# Editing a minibinder against an anaerobic benzoate catabolism transcriptional regulator

The target was an anaerobic benzoate catabolism transcriptional regulator from Bacteroidales.

Target sequence: MWREMSNPAILVEIGKRLKEYRIRNDMTQKDVAEHAGVGIDTVLRVERGDNISTLKLIAILRSLDMLENLDEFIPKPPVSPILYKKLMGKQRYRVRKR

Starting binder: MSEEFKEILSHLKEGKVKVFKSDDGDMIGAEVTLDGKVTTYYFLPKNDVYTVAVFKEGEDDSRKIDLSEEEFNELVSFAESL

Backbone model:
């Protein structure tokens, strides 16, 4: 589904979902602007699928109590066995000298 | 021209208008006082959809009006001329 959508279409869908969550939280557009510390224009634009800055998007997610969703959006990469061995070797490295 | 366009234009012509710009600099708004009531219009930047968001006095959610590019640009040009 997402793979077949243009980037503007994805932004429209994100805006629709953000509006839905705002309404479910019993917040007005002005409430979100105030809580997020962004202009009302930013809220109006994001909800119609316009591009906004990433910092402003994060502020809006915070106002909606949605920051936990970042773990699903951009999960931490797994530690590879090779990288893990390098990190453990660094910790035993001469800084210890023991 | 749409009825929504004509209504907004008439409001801009007849009311006491204060035009302002967003901090981003690519959006304007117009606060219109007419008959003791304040209506605020936000002219949202182009994205193939030309939208005016309307806040009536005391309302904290907007009503959205989609306009043609020609209608939108004419309203913005008129508001900027005030």

All structures and binding outcomes here are computed predictions, with no experimental affinity measurements behind them.

## K64L

Binder Lys64, on strand 5, only grazed target Gln29 and Leu44. Replacing it with leucine left predicted affinity essentially unchanged, so the starting design remained the reference, the best design so far. Leu64 found no steady partner, suggesting that this position contributed little.

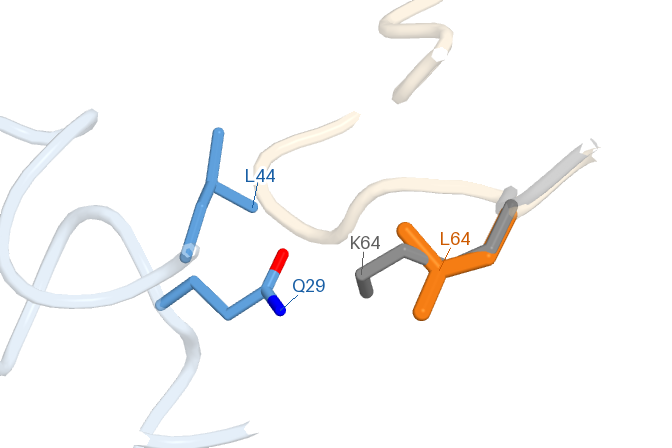
K64L beside target Gln29 and Leu44, with the old side chain gray, the new one orange and target residues blue. Here and below, any dashes link polar atoms that lie close in one sampled model; a bond that most other predictions lack is treated as absent in the text.

## Y42L, A53Q and F55E

These edits replaced a cluster of binder strand residues: Tyr42 lay against target Ile40 and Leu44, Ala53 against Leu44, and Phe55 against both of those and Lys30. Predicted affinity decreased sharply, and the mutant could not be docked with confidence. Removing aromatic rings and bringing polar groups to a hydrophobic patch probably spoiled the fit, although no edit could be singled out.

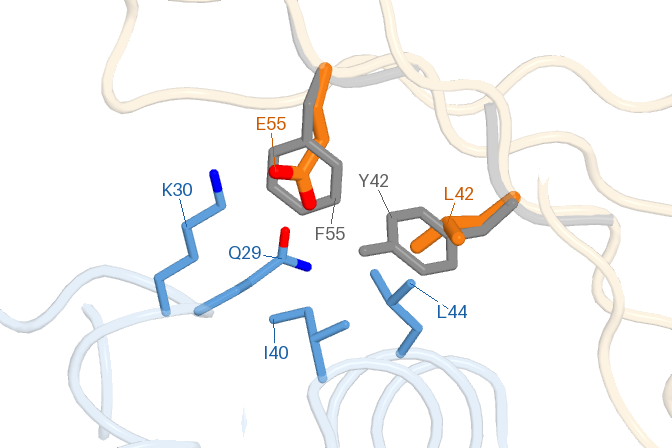
F55E and Y42L, overlaid on the reference pose, near target Lys30, Ile40 and Leu44.

## M27I

Binder Met27, in a loop, rested against target Asp41. The isoleucine mutant underperformed in silico and had no reliable binding mode. A rigid, wholly nonpolar side chain may have suited the neighboring carboxylate less well than flexible methionine did.

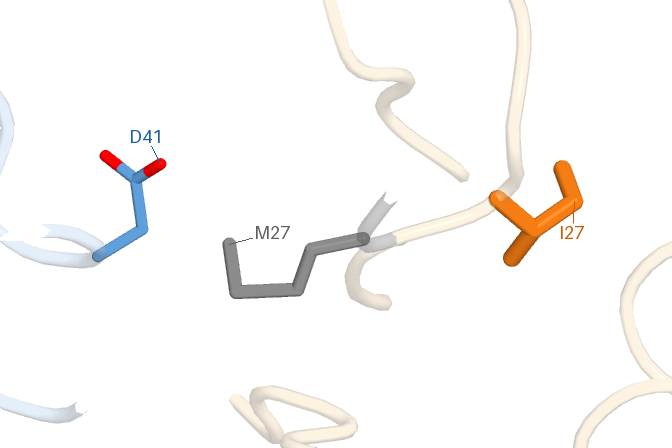
M27I, overlaid on the reference pose, beside target Asp41.

## S22N, Y42R and F55L

Binder loop residue Ser22 touched target Asp41, while Tyr42 and Phe55 covered target Ile40 and Leu44. Together, the edits caused a large decrease in predicted affinity and left the pose uncertain. Loss of aromatic packing was again a plausible cause, with the effect of Asn22 unresolved.

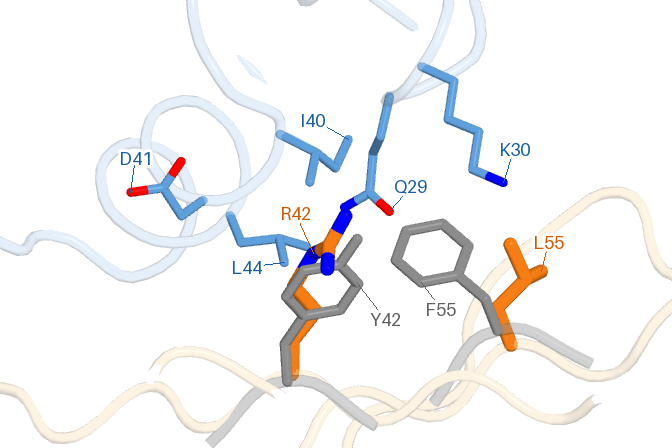
Y42R and F55L, overlaid on the reference pose, near target Lys30, Ile40, Asp41 and Leu44.

## Y42W, E59Y and S62L

This mutant enlarged binder Tyr42, over target Ile40 and Leu44, and changed two loop residues: Glu59, which brushed target Lys30, and Ser62, hydrogen-bonded to target Gln29. It underperformed badly in silico. No trustworthy complex emerged to show why, though leucine could not have supplied serine's side-chain hydrogen bond.

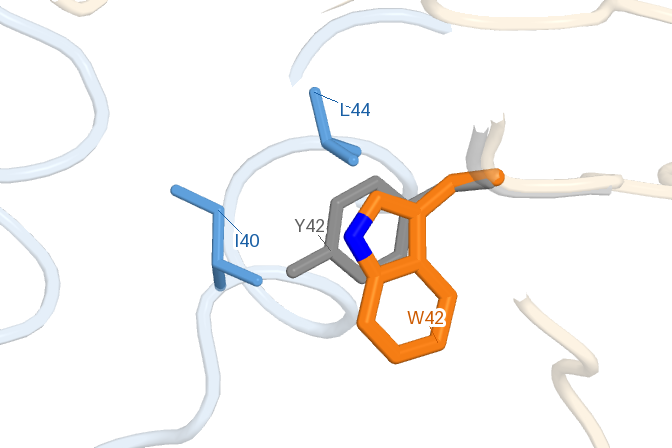
Y42W, overlaid on the reference pose, beside target Ile40 and Leu44.

## D24Y

Binder loop residue Asp24 formed a salt bridge with target Lys56 but also sat near the like-charged target Asp41. With tyrosine there, predicted affinity held level, and the edit was not kept. Tyr24 leaned on target Arg45, so new packing and relief of repulsion may have offset the lost salt bridge.

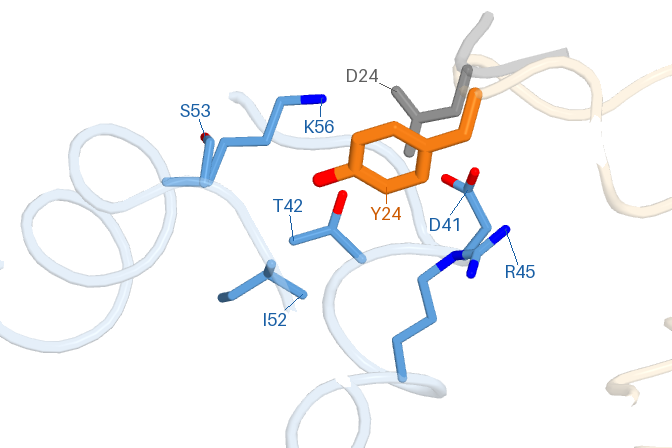
D24Y among target Asp41, Thr42, Arg45 and Lys56.

## V49W, D61V and K64Y

The backbone of binder Val49, on strand 4, hydrogen-bonded to target Arg48, and Lys64 was peripheral. Binder loop residue Asp61 paired with target Arg22, touched Thr28 and bonded to the Gln29 backbone. Predicted affinity decreased for the combination, which gave no dependable pose. Valine's inability to replace the aspartate's polar interactions was one possible cause.

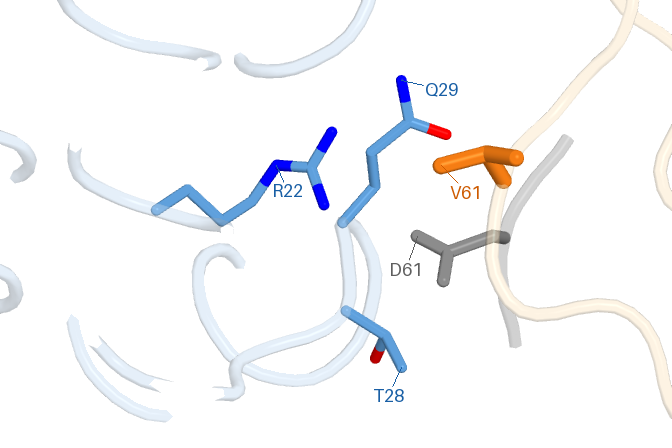
D61V near target Arg22, Thr28 and Gln29.

## Y42F

This edit removed only the hydroxyl from binder Tyr42, which lay on target Ile40 and Leu44. The mutant matched the reference in silico without displacing it. Phe42 covered the same residues, implying that the ring did the useful work.

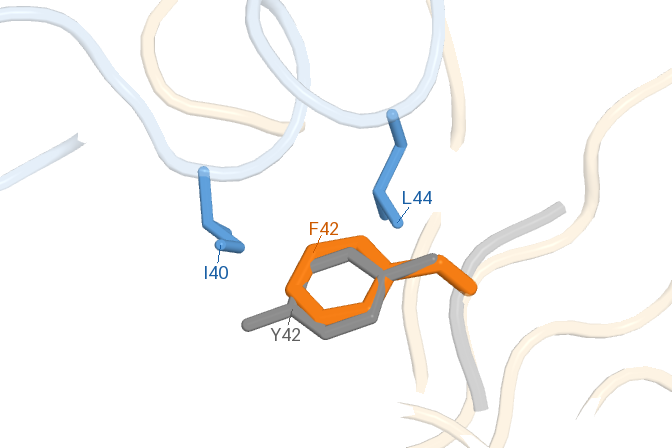
Y42F against target Ile40 and Leu44.

## F55L

Binder Phe55, packed against target Lys30, Ile40 and Leu44, was now changed alone to leucine. Predicted affinity decreased, and the binder's placement became uncertain. Hydrophobicity alone was apparently insufficient: the broad, flat ring probably spanned a surface that leucine could not.

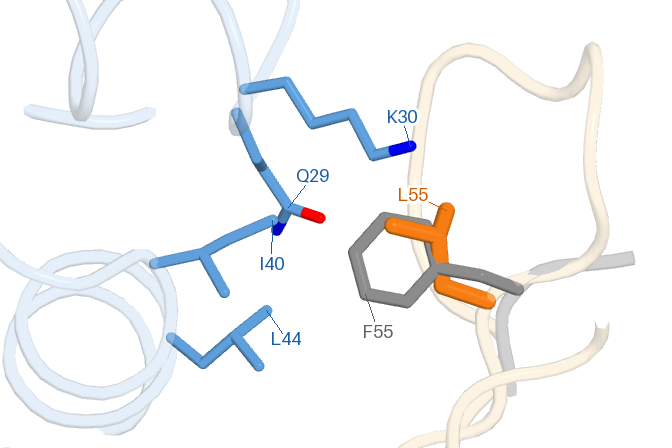
F55L near target Gln29, Lys30, Ile40 and Leu44.

## M27T

Binder Met27, resting on target Asp41, was shortened to threonine. The mutant outperformed the starting design in silico and became the reference. Thr27 still touched Asp41 and now hydrogen-bonded to both it and target Arg45. Threonine and isoleucine both branch at the beta carbon, so their opposite outcomes pointed to the hydroxyl, which can donate and accept hydrogen bonds among charged groups.

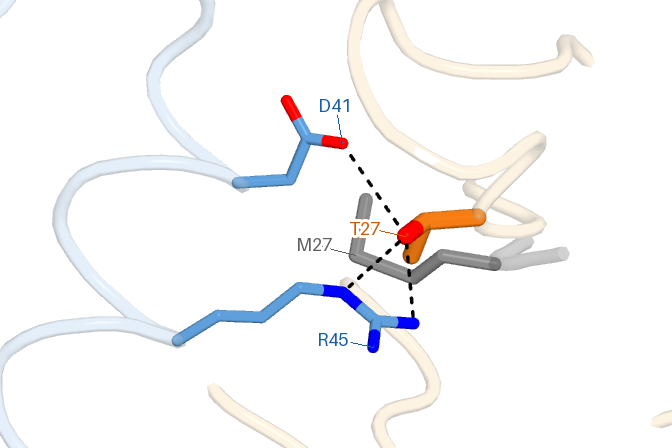
M27T beside target Asp41 and Arg45.

## Y42W, D61E and S62Q

Along with enlarging binder Tyr42 over the hydrophobic patch, these edits lengthened Asp61 and Ser62, which engaged target Arg22, Thr28 and Gln29. Predicted affinity decreased steeply, with no credible docking arrangement. The loop kept its charge and polarity, so side-chain length may have mattered, but Trp42 confounded that reading.

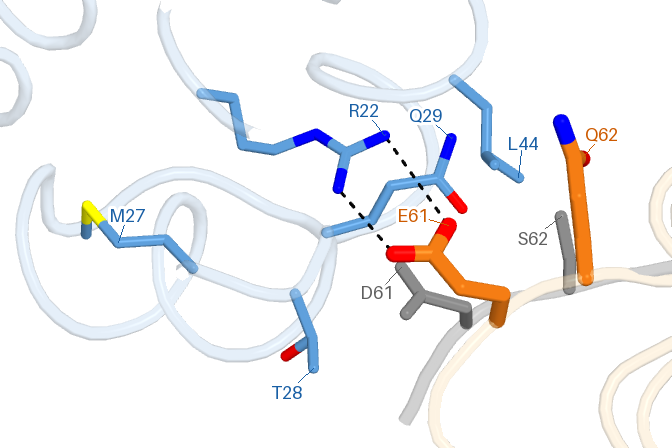
D61E and S62Q near target Arg22, Thr28 and Gln29.

## D24L and S62K

In the new reference, binder Asp24 hydrogen-bonded to target Thr42 and touched Lys56, while Ser62 still bonded to target Gln29. The double mutant underperformed by a wide margin in silico and lacked a well-defined pose. Since position 24 had earlier tolerated tyrosine, the long, charged Lys62 was a reasonable suspect, though unproven.

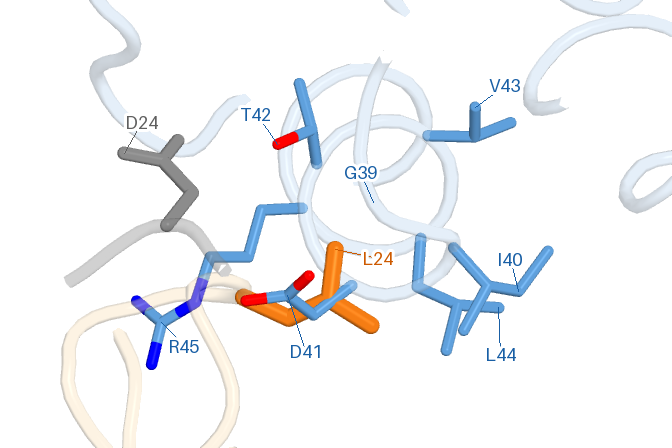
D24L, overlaid on the reference pose, near target Asp41, Thr42 and Arg45.

## L44E

Binder Leu44, on strand 3, packed against the target's own Leu44 and made a backbone hydrogen bond to target Arg48. Glutamate decreased predicted affinity, and no convincing complex was obtained. Despite the nearby target arginines, placing a carboxylate against a leucine probably cost more than charge attraction returned.

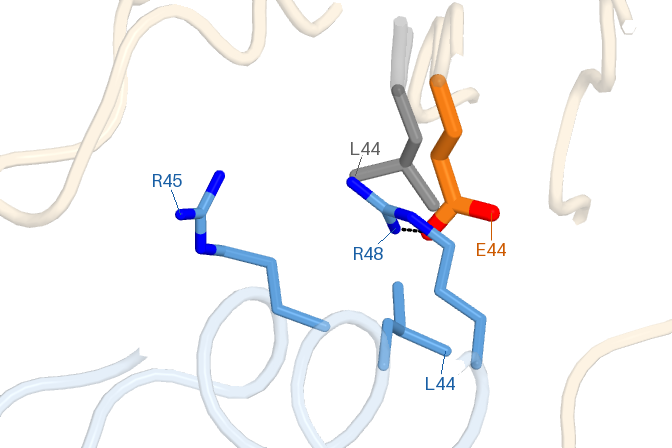
L44E near target Leu44, Arg45 and Arg48.

## D23R, L44H and S62A

Binder loop residue Asp23 bonded to the backbone of target Gly39, binder Leu44 contacted target Leu44 and Arg48, and Ser62 bonded to target Gln29. This mutant underperformed the reference in silico. Arg23 reached the target Gly37 backbone, His44 kept leucine's partners, and Ala62 retained only the backbone bond to Gln29. The missing hydroxyl may have contributed, as may the loss of a salt bridge between binder Lys46 and target Asp50.

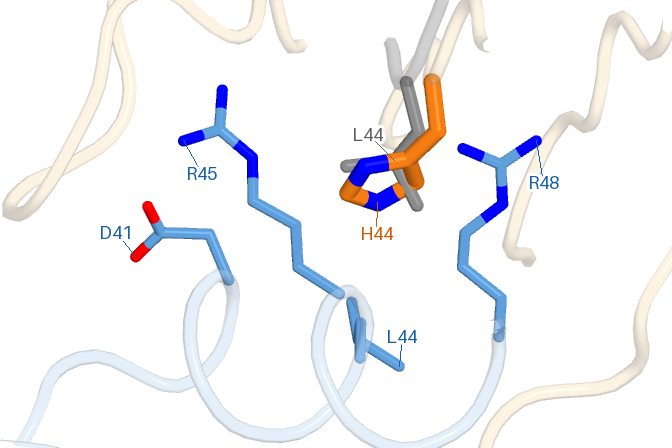
L44H among target Asp41, Leu44, Arg45 and Arg48.

## Y42W and T51D

Binder Tyr42 sat on target Ile40 and Leu44, and Thr51, on strand 4, hydrogen-bonded to target Arg48. Changing both made no appreciable difference to predicted affinity, and the reference stood. Trp42 kept the packing and also reached target Asp41, while Asp51 formed a salt bridge with Arg48. Tryptophan could thus be accommodated, at least alongside Asp51, which shifted suspicion in the earlier Y42W mutants toward their loop edits, both sets of which replaced Ser62.

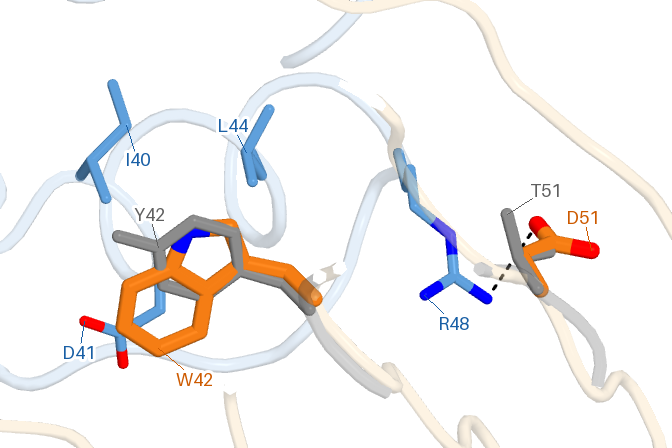
Y42W and T51D with target Ile40, Asp41, Leu44 and Arg48.

## S22G and K46S

Binder Ser22 touched target Asp41, and Lys46, on strand 3, bonded to the target Arg48 backbone and paired with Asp50. Trimming both increased predicted affinity, and the edits joined M27T in the reference. Gly22 hardly met Asp41, and Ser46 had no persistent contact. However, the backbone of binder Asp23 gained a hydrogen bond to Asp41, and binder Leu44 and Pro45 settled against target Arg48 and Arg45, respectively. Smaller residues may have let their neighbors seat better, but neither edit was tested alone.

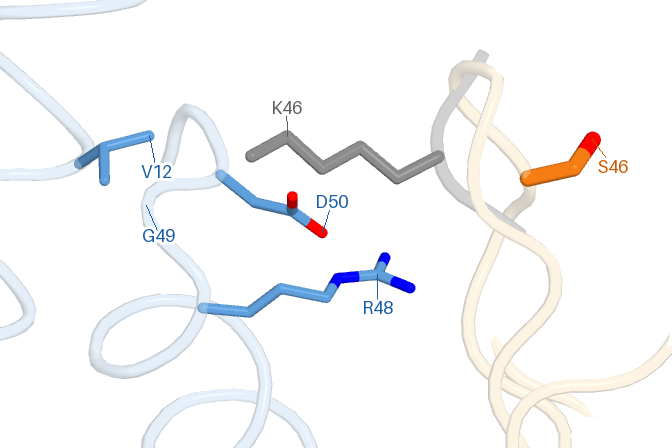
K46S near target Arg48, Gly49 and Asp50.

## Y42R

Binder Tyr42, still covering target Ile40 and Leu44, was changed alone to arginine. A large decrease in predicted affinity followed, and the pose became unreliable. Given that phenylalanine and tryptophan had been accommodated, the site appeared to favor an aromatic face over a flexible, charged chain.

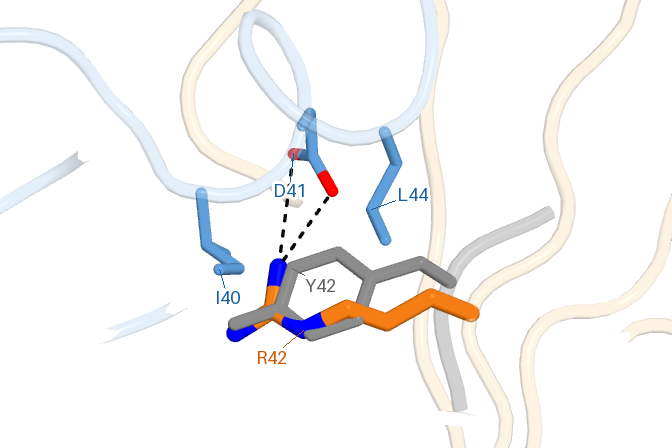
Y42R beside target Ile40, Asp41 and Leu44.

## G22A, F55R and D61P

Binder Gly22 lay at the fringe of target Asp41, Phe55 covered target Lys30, Ile40 and Leu44, and Asp61 held target Arg22, Thr28 and Gln29. The mutant heavily underperformed in silico. It docked differently, with Ala22 on target Leu44, Arg55 paired with target Asp50 but near the like-charged Arg45, and Pro61 without a steady partner. Losing both the ring and the acidic anchor probably undermined the original arrangement.

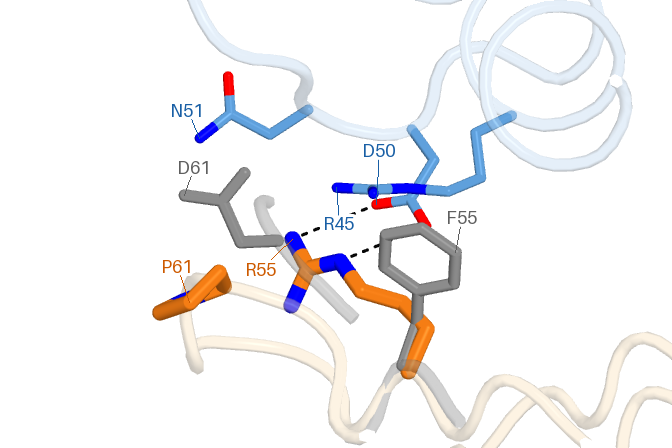
F55R and D61P near target Arg45, Asp50 and Asn51, with the reference binder overlaid on the mutant's pose.

## T40E, P45A and E80K

Binder Thr40, on strand 3, and Glu80, on helix 2, had no steady target contacts, whereas Pro45 packed on target Arg45 and bonded through its backbone to Arg48. Predicted affinity increased, making this mutant the reference. Glu40 formed a salt bridge with target Lys30, which lost its bridge to binder Asp60. Ala45 only skimmed Arg48, and Lys80 stayed off the interface. Binder Ser46 now hydrogen-bonded to target Arg48 and Asp50, and Val49 regained its backbone bond to Arg48. The new charge pair or a freer backbone might have explained the gain, but their effects were not separated.

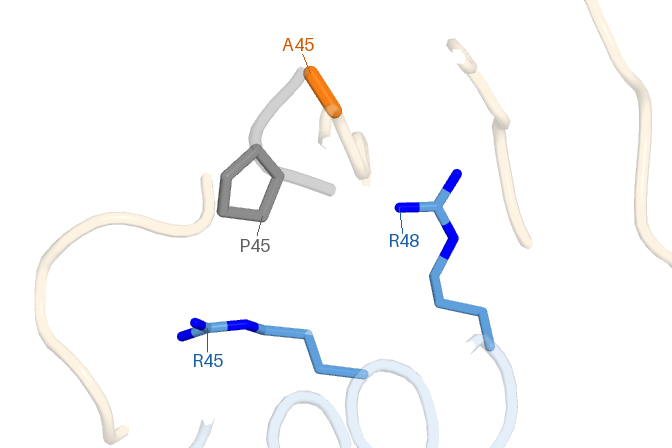
P45A beside target Arg45 and Arg48.

## The final design

The best design carried S22G, M27T, T40E, P45A, K46S and E80K. It far outperformed the starting binder in silico, with a confidently predicted interface.

Final binder: MSEEFKEILSHLKEGKVKVFKGDDGDTIGAEVTLDGKVTEYYFLASNDVYTVAVFKEGEDDSRKIDLSEEEFNELVSFAKSL

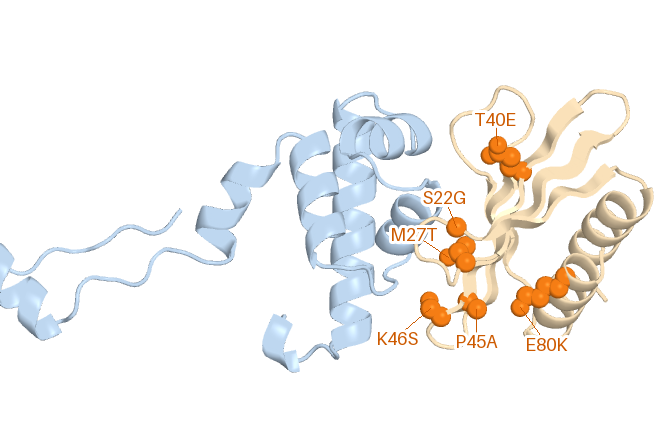
The whole final complex, with the target pale blue, the binder pale orange and side chains that differ from the start as orange spheres.

## What the predictions favored

The predictions favored hydrophobic cover for target Ile40 and Leu44, supplied by binder Tyr42, Leu44, Ala53 and Phe55. Position 42 accepted other aromatic rings, whereas position 55 did better with phenylalanine than with leucine. Every mutant that put a charged side chain at 42, 44 or 55 underperformed.

Around this patch, the models favored short polar residues. The clearest case was binder Thr27 beside target Asp41, where a hydroxyl helped and nonpolar isoleucine hurt. Binder Asp23 and Asp24 ended up paired with target Lys56 and Arg45, while Ser46, Thr51 and the Val49 backbone engaged target Arg48. Glycine at 22, alanine at 45 and a Glu40 partner for target Lys30 were favored only as parts of combinations.

Binder Asp60, Asp61 and Ser62 held the target's edge at Arg22 and Thr28 through Lys30. Predicted affinity decreased whenever Asp61 or Ser62 was replaced, although always alongside other edits. The predictions therefore favored preserving that loop, keeping the aromatic core free of charge, and seeking gains through small hydrogen-bonding side chains at its rim.